# A nanobody against a Streptomyces acyl carrier protein

At the start of one helix in this Streptomyces acyl carrier protein sits the conserved serine that carries the family's phosphopantetheine arm. The binder is a nanobody whose starting model lies against that serine and its helix.

Target sequence: MTDSYRMISDRLRDYFGIAEALITADRTFKDLEVDSITLVELLVILEEDTGIQLSQDATALSTDLTLQQAAHFLDQACKSPTAAAGTK

Starting nanobody: QVQLQESGGGLVQPGGSLRLSCTASESSSSIVVVGWYRQISGKERELVARIRLGDDTTDYSDSVKGRFTITRDNTKNTVYLQMNSLKRGDTAVYYCNALLALDTGVDNIWGQGTQVTVSS

Backbone model:
């Protein structure tokens, strides 16, 4: 998992038809006219693509988030469960 | 607000069947996806099956494909998980989850869980 921003931006372009020129890291989903239903659909698409369970943290998602913040959310969700496997 | 109530768990022998039910406390157009997750003792919660309410598209984990079926009955605000050919490895607490599209945000709602135990 090395490019969560690219995964998000590609899906916004390819599944939802958002013009590539409008897709920048500092824009919010609201800026791109992405509503909350579309945000849920994006969450599901990302789960299918990554195999990682994102729905447990879905309340962190909002149309007020920037794309960079959403990429950070995906990066955090893609980390291995490390609590039980800690370095001790 | 919307609450989820699970039922149908219990003790069953290997090869047996159970049907889980997840009933929403009220009809709501905000509910977009309903799914079943399970937590096997000592493991993280994992997706079992889900259904998108807009078009009834379903998705299943590989471990349950061909054995489990998710369906819904809109007249009862209920989603079902039919579990056939149960194995000891299916023993877990099963949770219902709903993903909601609110005005500006996404929410999820979890049931309290129902125990399924497959043992002879």
């Amino acid at each position: 998992m090395t490019d969560s921003y690219r995964m998000i931006s590609d899906r916004l372009r390819d599944y939802f038809g958002i013009a590539e020129a409008l897709i920048t890291a500092d824009r919010t989903f609201k800026d791109l006219e992405v509503d909350s239903i579309t945000l849920v659909e994006l969450l599901v698409i990302l789960e299918e693509d990554t195999g990682i369970q994102l729905s447990q943290d879905a309340t962190a998602l909002s149309t007020d988030l920037t794309l960079q913040q959403a990429a950070h959310f995906l990066d955090q969700a893609c980390k291995s469960p490390t609590a039980a496997a800690g370095t001790k | 607000q919307v609450q989820l109530q699970e039922s149908g768990g219990g003790l069953v022998q290997p090869g047996g069947s159970l049907r889980l039910s997840c009933t929403a406390s009220e009809s709501s157009s905000s509910i977009v996806v309903v799914g079943w997750y399970r937590q096997i003792s000592g493991k993280e919660r994992e997706l079992v099956a889900r259904i998108r309410l807009g078009d009834d598209t379903t998705d299943y984990s590989d471990s349950v494909k061909g054995r489990f079926t998710i369906t819904r009955d809109n007249t009862k605000n209920t989603v079902y998980l039919q579990m056939n050919s149960l194995k000891r490895g299916d023993t877990a607490v099963y949770y219902c989850n709903a993903l909601l599209a609110l005005d500006t945000g996404v929410d999820n709602i979890w049931g309290q869980g129902t125990q399924v135990t497959v043992s002879s």

Nothing here is measured: the structures are predictions, and each verdict on binding comes from scoring them. Numbering runs sequentially along each chain, without an antibody scheme.

The serine is target Ser36. Its helix continues through hydrophobic Val40, Leu43 and Val44 to acidic Glu47 and Glu48. Each step mutates the nanobody and is compared with the baseline, the best design so far.

## Around target Val40 and Ser55

The first step, V32Q/N108A, changes CDR1's Val32, which rests on target Val40, and CDR3's Asn108, which hydrogen-bonds to the backbone of target Ser55. It scores above the start and becomes the baseline. Gln32 keeps the Val40 contact while Ala108 loses the bond, so these contacts do not explain the gain.

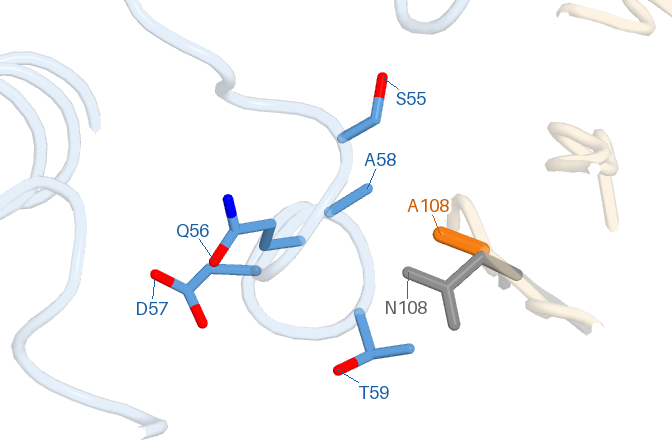
N108A beside target Ser55, Ala58 and Thr59, with the old side chain gray, the new one orange and the target blue. Throughout, dashed lines are the polar contacts of just the one model drawn; the text goes by what most predictions agree on, which may be fewer bonds.

Q32Y/N97Q/A101N/A108H replaces Gln32 on target Val40, Ala101 on target Ser36 and Ile37, and two residues grazing target Ser55. It ranks far worse. No reliable pose emerges, perhaps because enlarging all four crowds the interface.

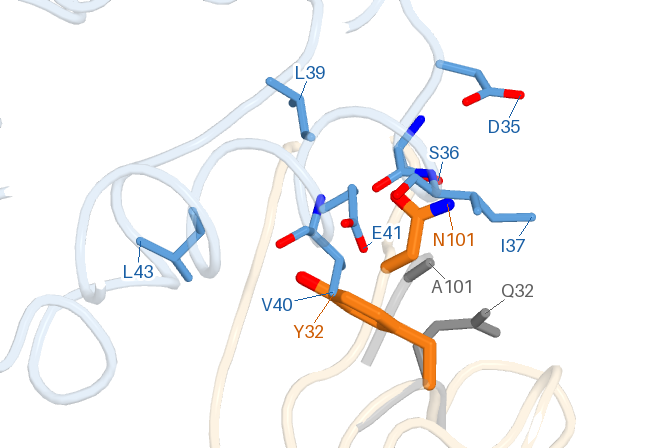
Q32Y and A101N laid onto the baseline pose near target Ser36, Ile37 and Val40.

In V33F/L102F/D103Y/G105Y, Leu102 has a backbone hydrogen bond to target Ser36, and the other three only skim the target. The variant is predicted to be strongly deleterious. Its placement is uncertain; these margins may lack room for so many rings.

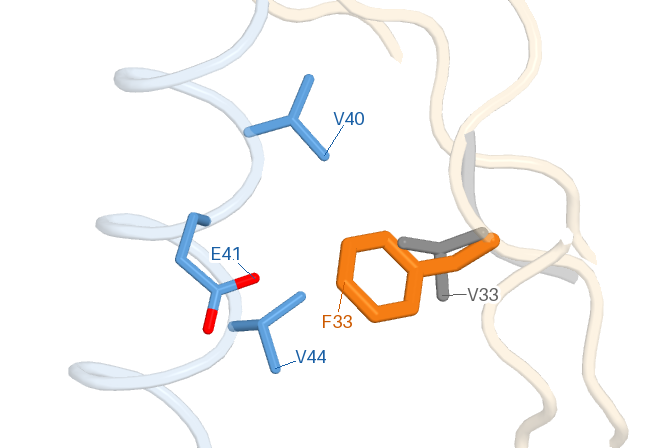
V33F laid onto the baseline pose near target Val40, Glu41 and Val44.

## The helix and its glutamates

R50T/L99T/G105S/A108Q alters CDR2's Arg50, salt-bridged to target Glu47 and Glu48, and CDR3's Leu99, nestled against target Val40, Leu43 and Ser55, plus two peripheral residues. It scores below the baseline. Thr50 hydrogen-bonds to Glu48 and Gln108 to Ser55, but Thr99 keeps only Val40. The new bonds probably cannot repay the lost charge pairing and packing.

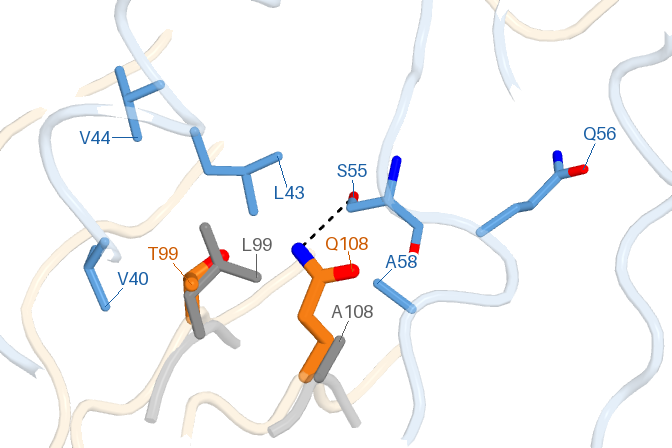
L99T and A108Q near target Val40, Leu43 and Ser55.

R50N/L99M revisits that arginine and leucine, and ranks worse. Met99 preserves the leucine's contacts, while Asn50 merely brushes target Val44, making the lost salt bridges the likelier cause.

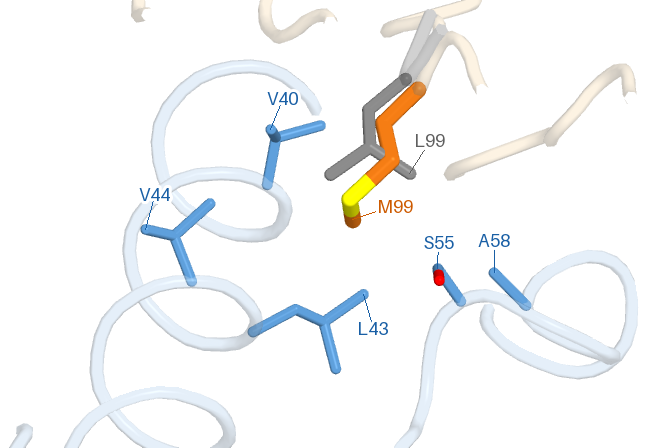
L99M among target Val40, Leu43 and Ser55.

R50I/R52Y replaces Arg50 together with Arg52, which pairs with target Glu41. The result falls far below the baseline. The model finds no dependable pose, plausibly because the glutamates lose both positive partners.

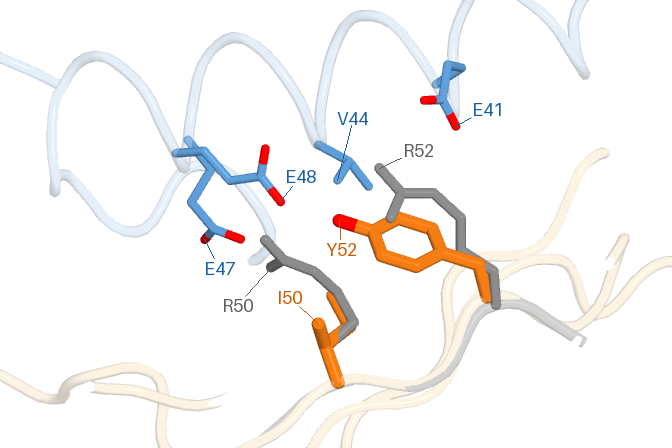
R50I and R52Y laid onto the baseline pose by target Glu41, Glu47 and Glu48.

Q32W/R52S/N97Q/T104L changes the residues meeting target Val40, Glu41 and Ser55, along with Thr104, whose backbone bonds to target Ser62 and Thr63. The set is predicted to be severely deleterious. Without a trustworthy pose, added bulk and lost charge both remain suspects.

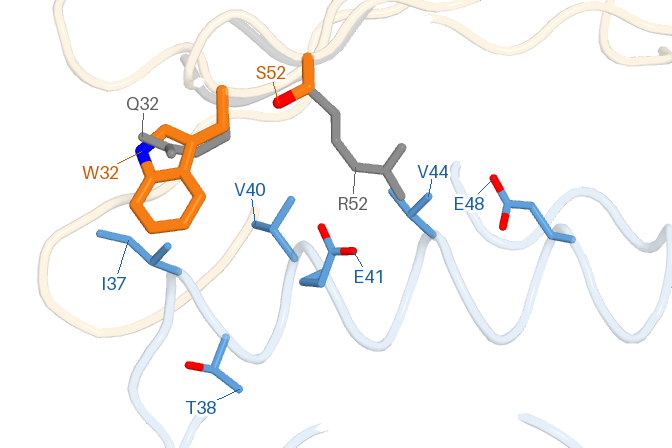
Q32W and R52S laid onto the baseline pose near target Ile37, Val40 and Glu41.

## CDR3 and the helix face

R52K/L102D/T104N/D107I covers the salt bridge to target Glu41, the backbone bonds to target Ser36, Ser62 and Thr63, and Asp107, just within reach of target Thr59. It is predicted to be neutral, and the baseline stays. Lys52 keeps the bridge, and the backbone bonds survive, probably because they depend little on these side chains.

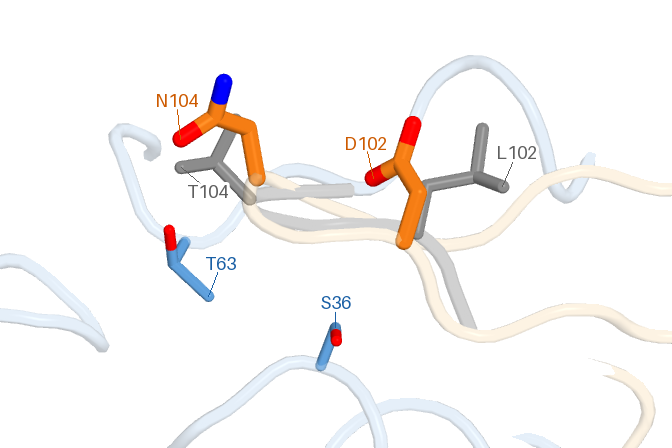
L102D and T104N beside target Ser36 and Thr63.

V33M/L100T mutates two residues that lightly touch target Val40, with Val33 also near target Val44. This pair ranks worse. Met33 now packs against both valines and Thr100 stays peripheral, so extra contact does not guarantee improvement; the cause is unclear.

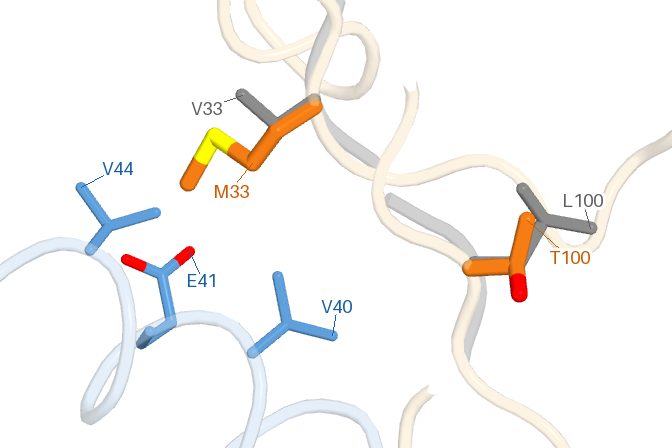
V33M and L100T near target Val40 and Val44.

L99Y/T104K changes the leucine on target Val40, Leu43 and Ser55, and the threonine bonded to the target's Ser62–Thr63 loop. The pair is predicted to be beneficial and becomes the baseline. Tyr99 gives up Val40 but spans target Leu43, Val44, Glu47, Ser55 and Ala58, hydrogen-bonding to Glu47 and the Ser55 backbone. Lys104 retains the threonine's bonds. Tyrosine's ring and hydroxyl suit this partly polar surface and probably drive the gain, though neither mutation is tested alone.

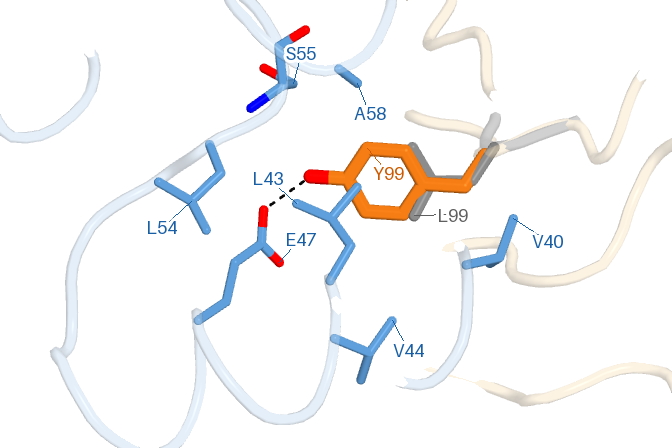
L99Y among target Leu43, Val44, Glu47, Ser55 and Ala58.

G54R/V106I involves Gly54, which has no lasting target contact, and Val106, which sits on target Leu39, Val40 and Leu61 and shares a backbone bond with Leu61. It scores level with the baseline and is not kept. Arg54 gains a salt bridge to target Glu41, while Ile106 keeps the packing without the bond, so the effects may cancel.

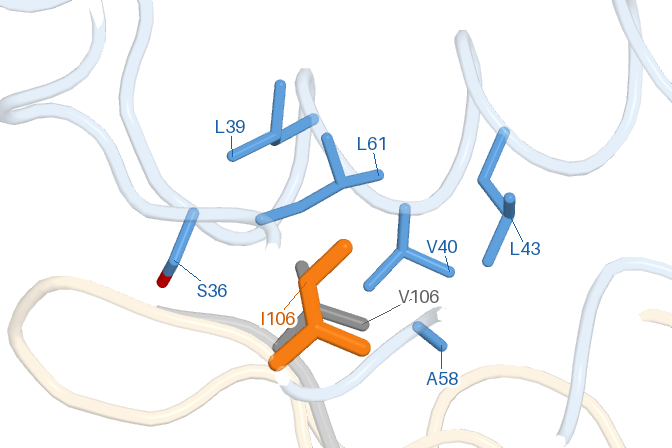
V106I against target Leu39, Val40 and Leu61.

V33Y/R50W/D59L/L102V alters Val33 on target Val44, Arg50 paired with target Glu47, Asp59 near the like-charged target Glu48, and Leu102 at target Ser36. It ranks far worse. No pose is convincing; any relief of repulsion may be outweighed by bulky rings and the missing arginine.

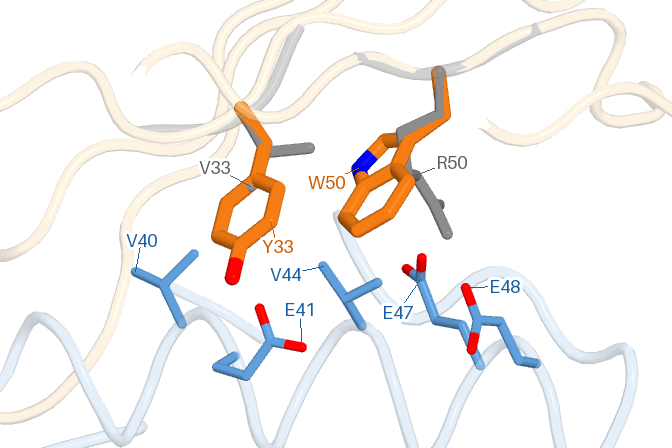
V33Y and R50W laid onto the baseline pose near target Val44, Glu47 and Glu48.

R52S/A101G/K104D/A108E replaces residues contacting target Glu41, Ile37, Thr63 and Ser55, respectively. It scores far below the baseline. The pose is unresolved, and a likely contributor is the shift toward negative charge against an acidic target.

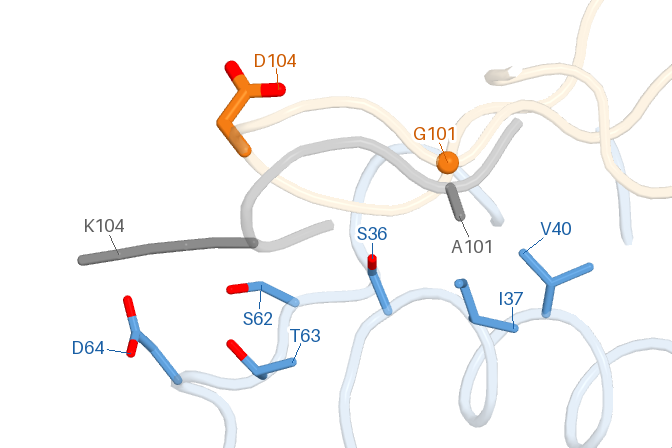
A101G and K104D laid onto the baseline pose near target Ile37, Thr63 and Asp64.

## The Leu39–Leu61 patch and its surroundings

S28N/V106I combines Ser28, which makes no steady contact, with the valine on target Leu39, Val40 and Leu61. The prediction is neutral, leaving the baseline unchanged. Asn28 stays clear and Ile106 again packs without the backbone bond, suggesting that isoleucine is simply tolerated.

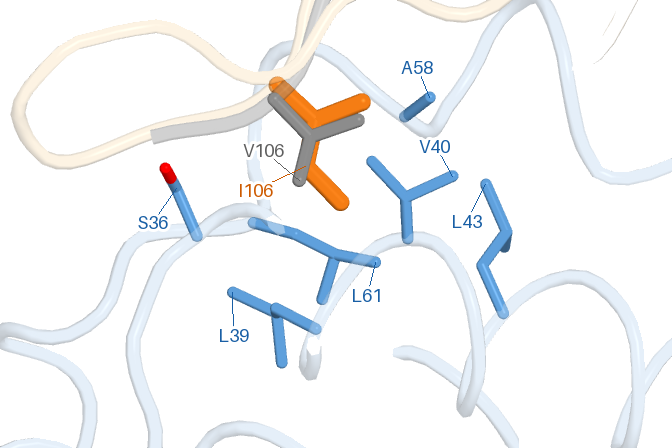
V106I beside target Leu39, Val40 and Leu61.

L100W/V106W changes that same valine and Leu100, at the edge of target Val40. It ranks far worse. The complex cannot be modelled with confidence, perhaps because two tryptophans overfill the space.

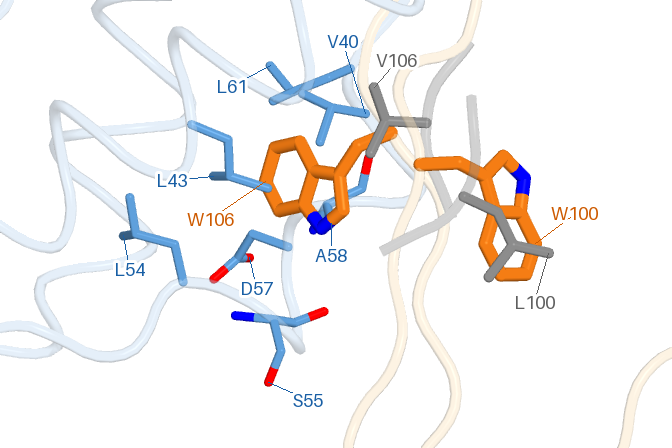
L100W and V106W laid onto the baseline pose near target Val40, Leu43 and Leu61.

D59N/V106F pairs the aspartate facing target Glu48 with the valine on the target's Leu39–Leu61 patch. It is predicted to be deleterious. Asn59 trades repulsion for a hydrogen bond, but Phe106 shifts from Leu39 toward Leu43 and loses the Leu61 backbone bond. The ring's fit is the likelier problem.

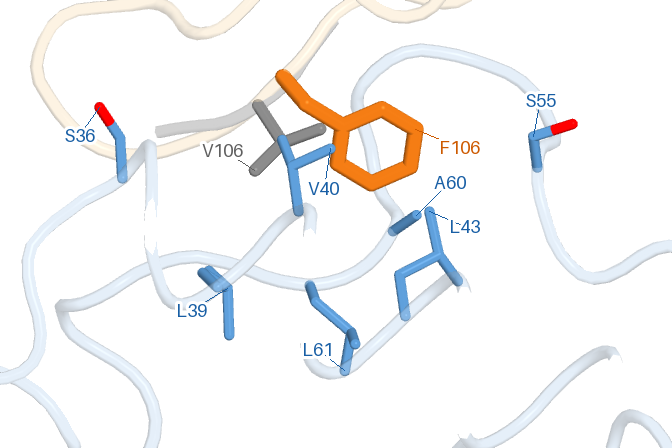
V106F near target Leu39, Val40, Leu43 and Leu61.

A101S/K104S mutates Ala101, tucked against target Ser36 and Ile37, and Lys104, bonded to the target's Ser62–Thr63 loop. The variant scores below the baseline. Both serines keep those contacts, although Gln32 and Ala108 lose some packing. A hydroxyl beside Ile37 or the lost positive charge could be responsible.

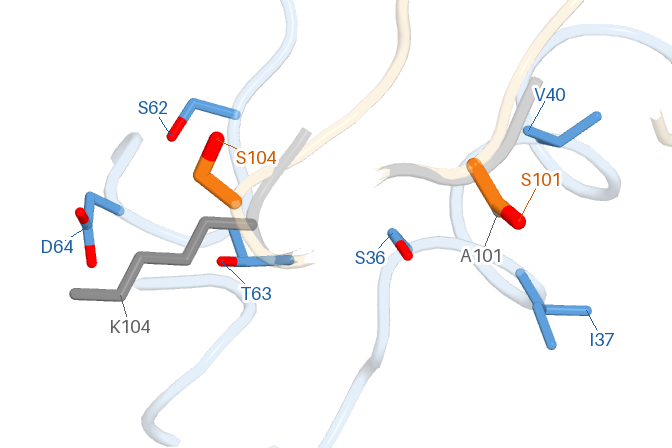
A101S and K104S near target Ser36, Ile37, Thr63 and Asp64.

## From target Glu41 to Thr59

D59V/Y99R/D107W/A108S replaces Tyr99, with its packing and bonds to target Glu47 and Ser55, plus residues near target Glu48, Thr59 and Ser55. It is predicted to be strongly deleterious. No credible pose remains, and losing the tyrosine is a plausible but unisolated cause.

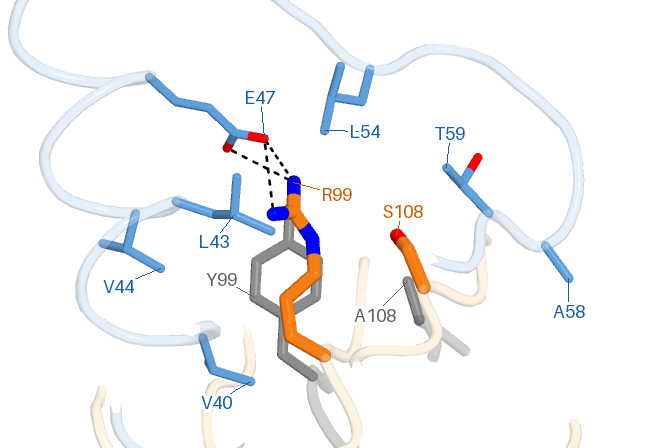
Y99R and A108S laid onto the baseline pose near target Leu43, Glu47 and Ala58.

R52H/D55S/T57S/V106I changes the arginine paired with target Glu41, two CDR2 residues without steady contacts, and the valine on target Leu39, Val40 and Leu61. It ranks better and becomes the baseline. His52 hydrogen-bonds to Glu41 and packs on target Val44, while Ile106 adds target Ala58 but lacks the backbone bond. Since V106I appears in two neutral steps, the CDR2 mutations may matter more, through histidine's packing or the removal of an acidic residue.

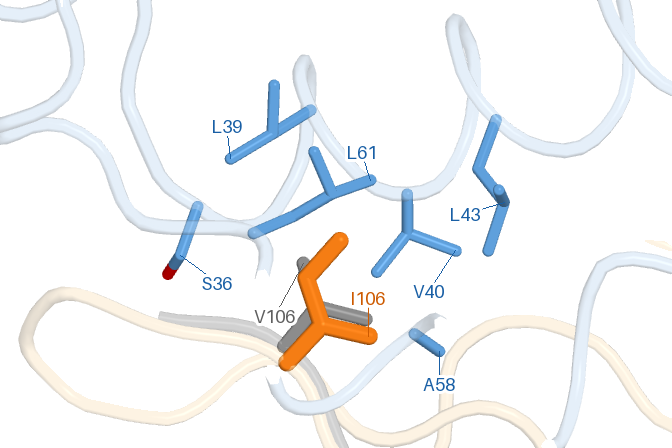
V106I against target Leu39, Val40, Ala58 and Leu61.

## What the target wants

The best design carries V32Q/R52H/D55S/T57S/L99Y/T104K/V106I/N108A. It scores far above the start, with a confidently predicted interface.

Its sequence: QVQLQESGGGLVQPGGSLRLSCTASESSSSIQVVGWYRQISGKERELVARIHLGSDSTDYSDSVKGRFTITRDNTKNTVYLQMNSLKRGDTAVYYCNAYLALDKGIDAIWGQGTQVTVSS

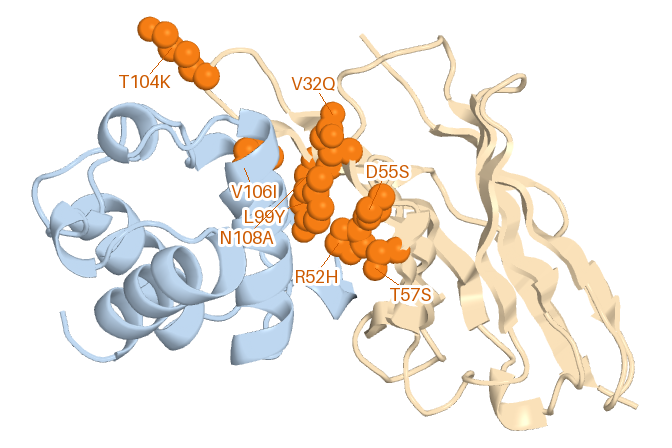
The final complex, with the target pale blue, the nanobody pale orange and the mutated side chains as orange spheres.

The predictions favor a nanobody that covers the target's hydrophobic helix face and offers polar partners to its glutamates. Tyrosine at position 99 does both, lying on target Leu43 and Val44 while bonding to Glu47 and Ser55. Position 106 suits valine or isoleucine against target Leu39, Val40 and Leu61, and alanine at 101 fits beside target Ser36 and Ile37.

In CDR2, the models favor arginine at 50 for target Glu47, and a hydrogen-bond donor at 52 that reaches target Glu41, histidine in the best design. Nanobody positions 102 and 104 bond through their backbones and accept some variation, with Lys104 also pairing with target Asp64 in the final model.

The predictions disfavor replacing Arg50, placing rings at 106, enlarging several edge residues together and shifting the interface strongly toward negative charge. Because every step combines mutations, each preference for a single position remains an inference.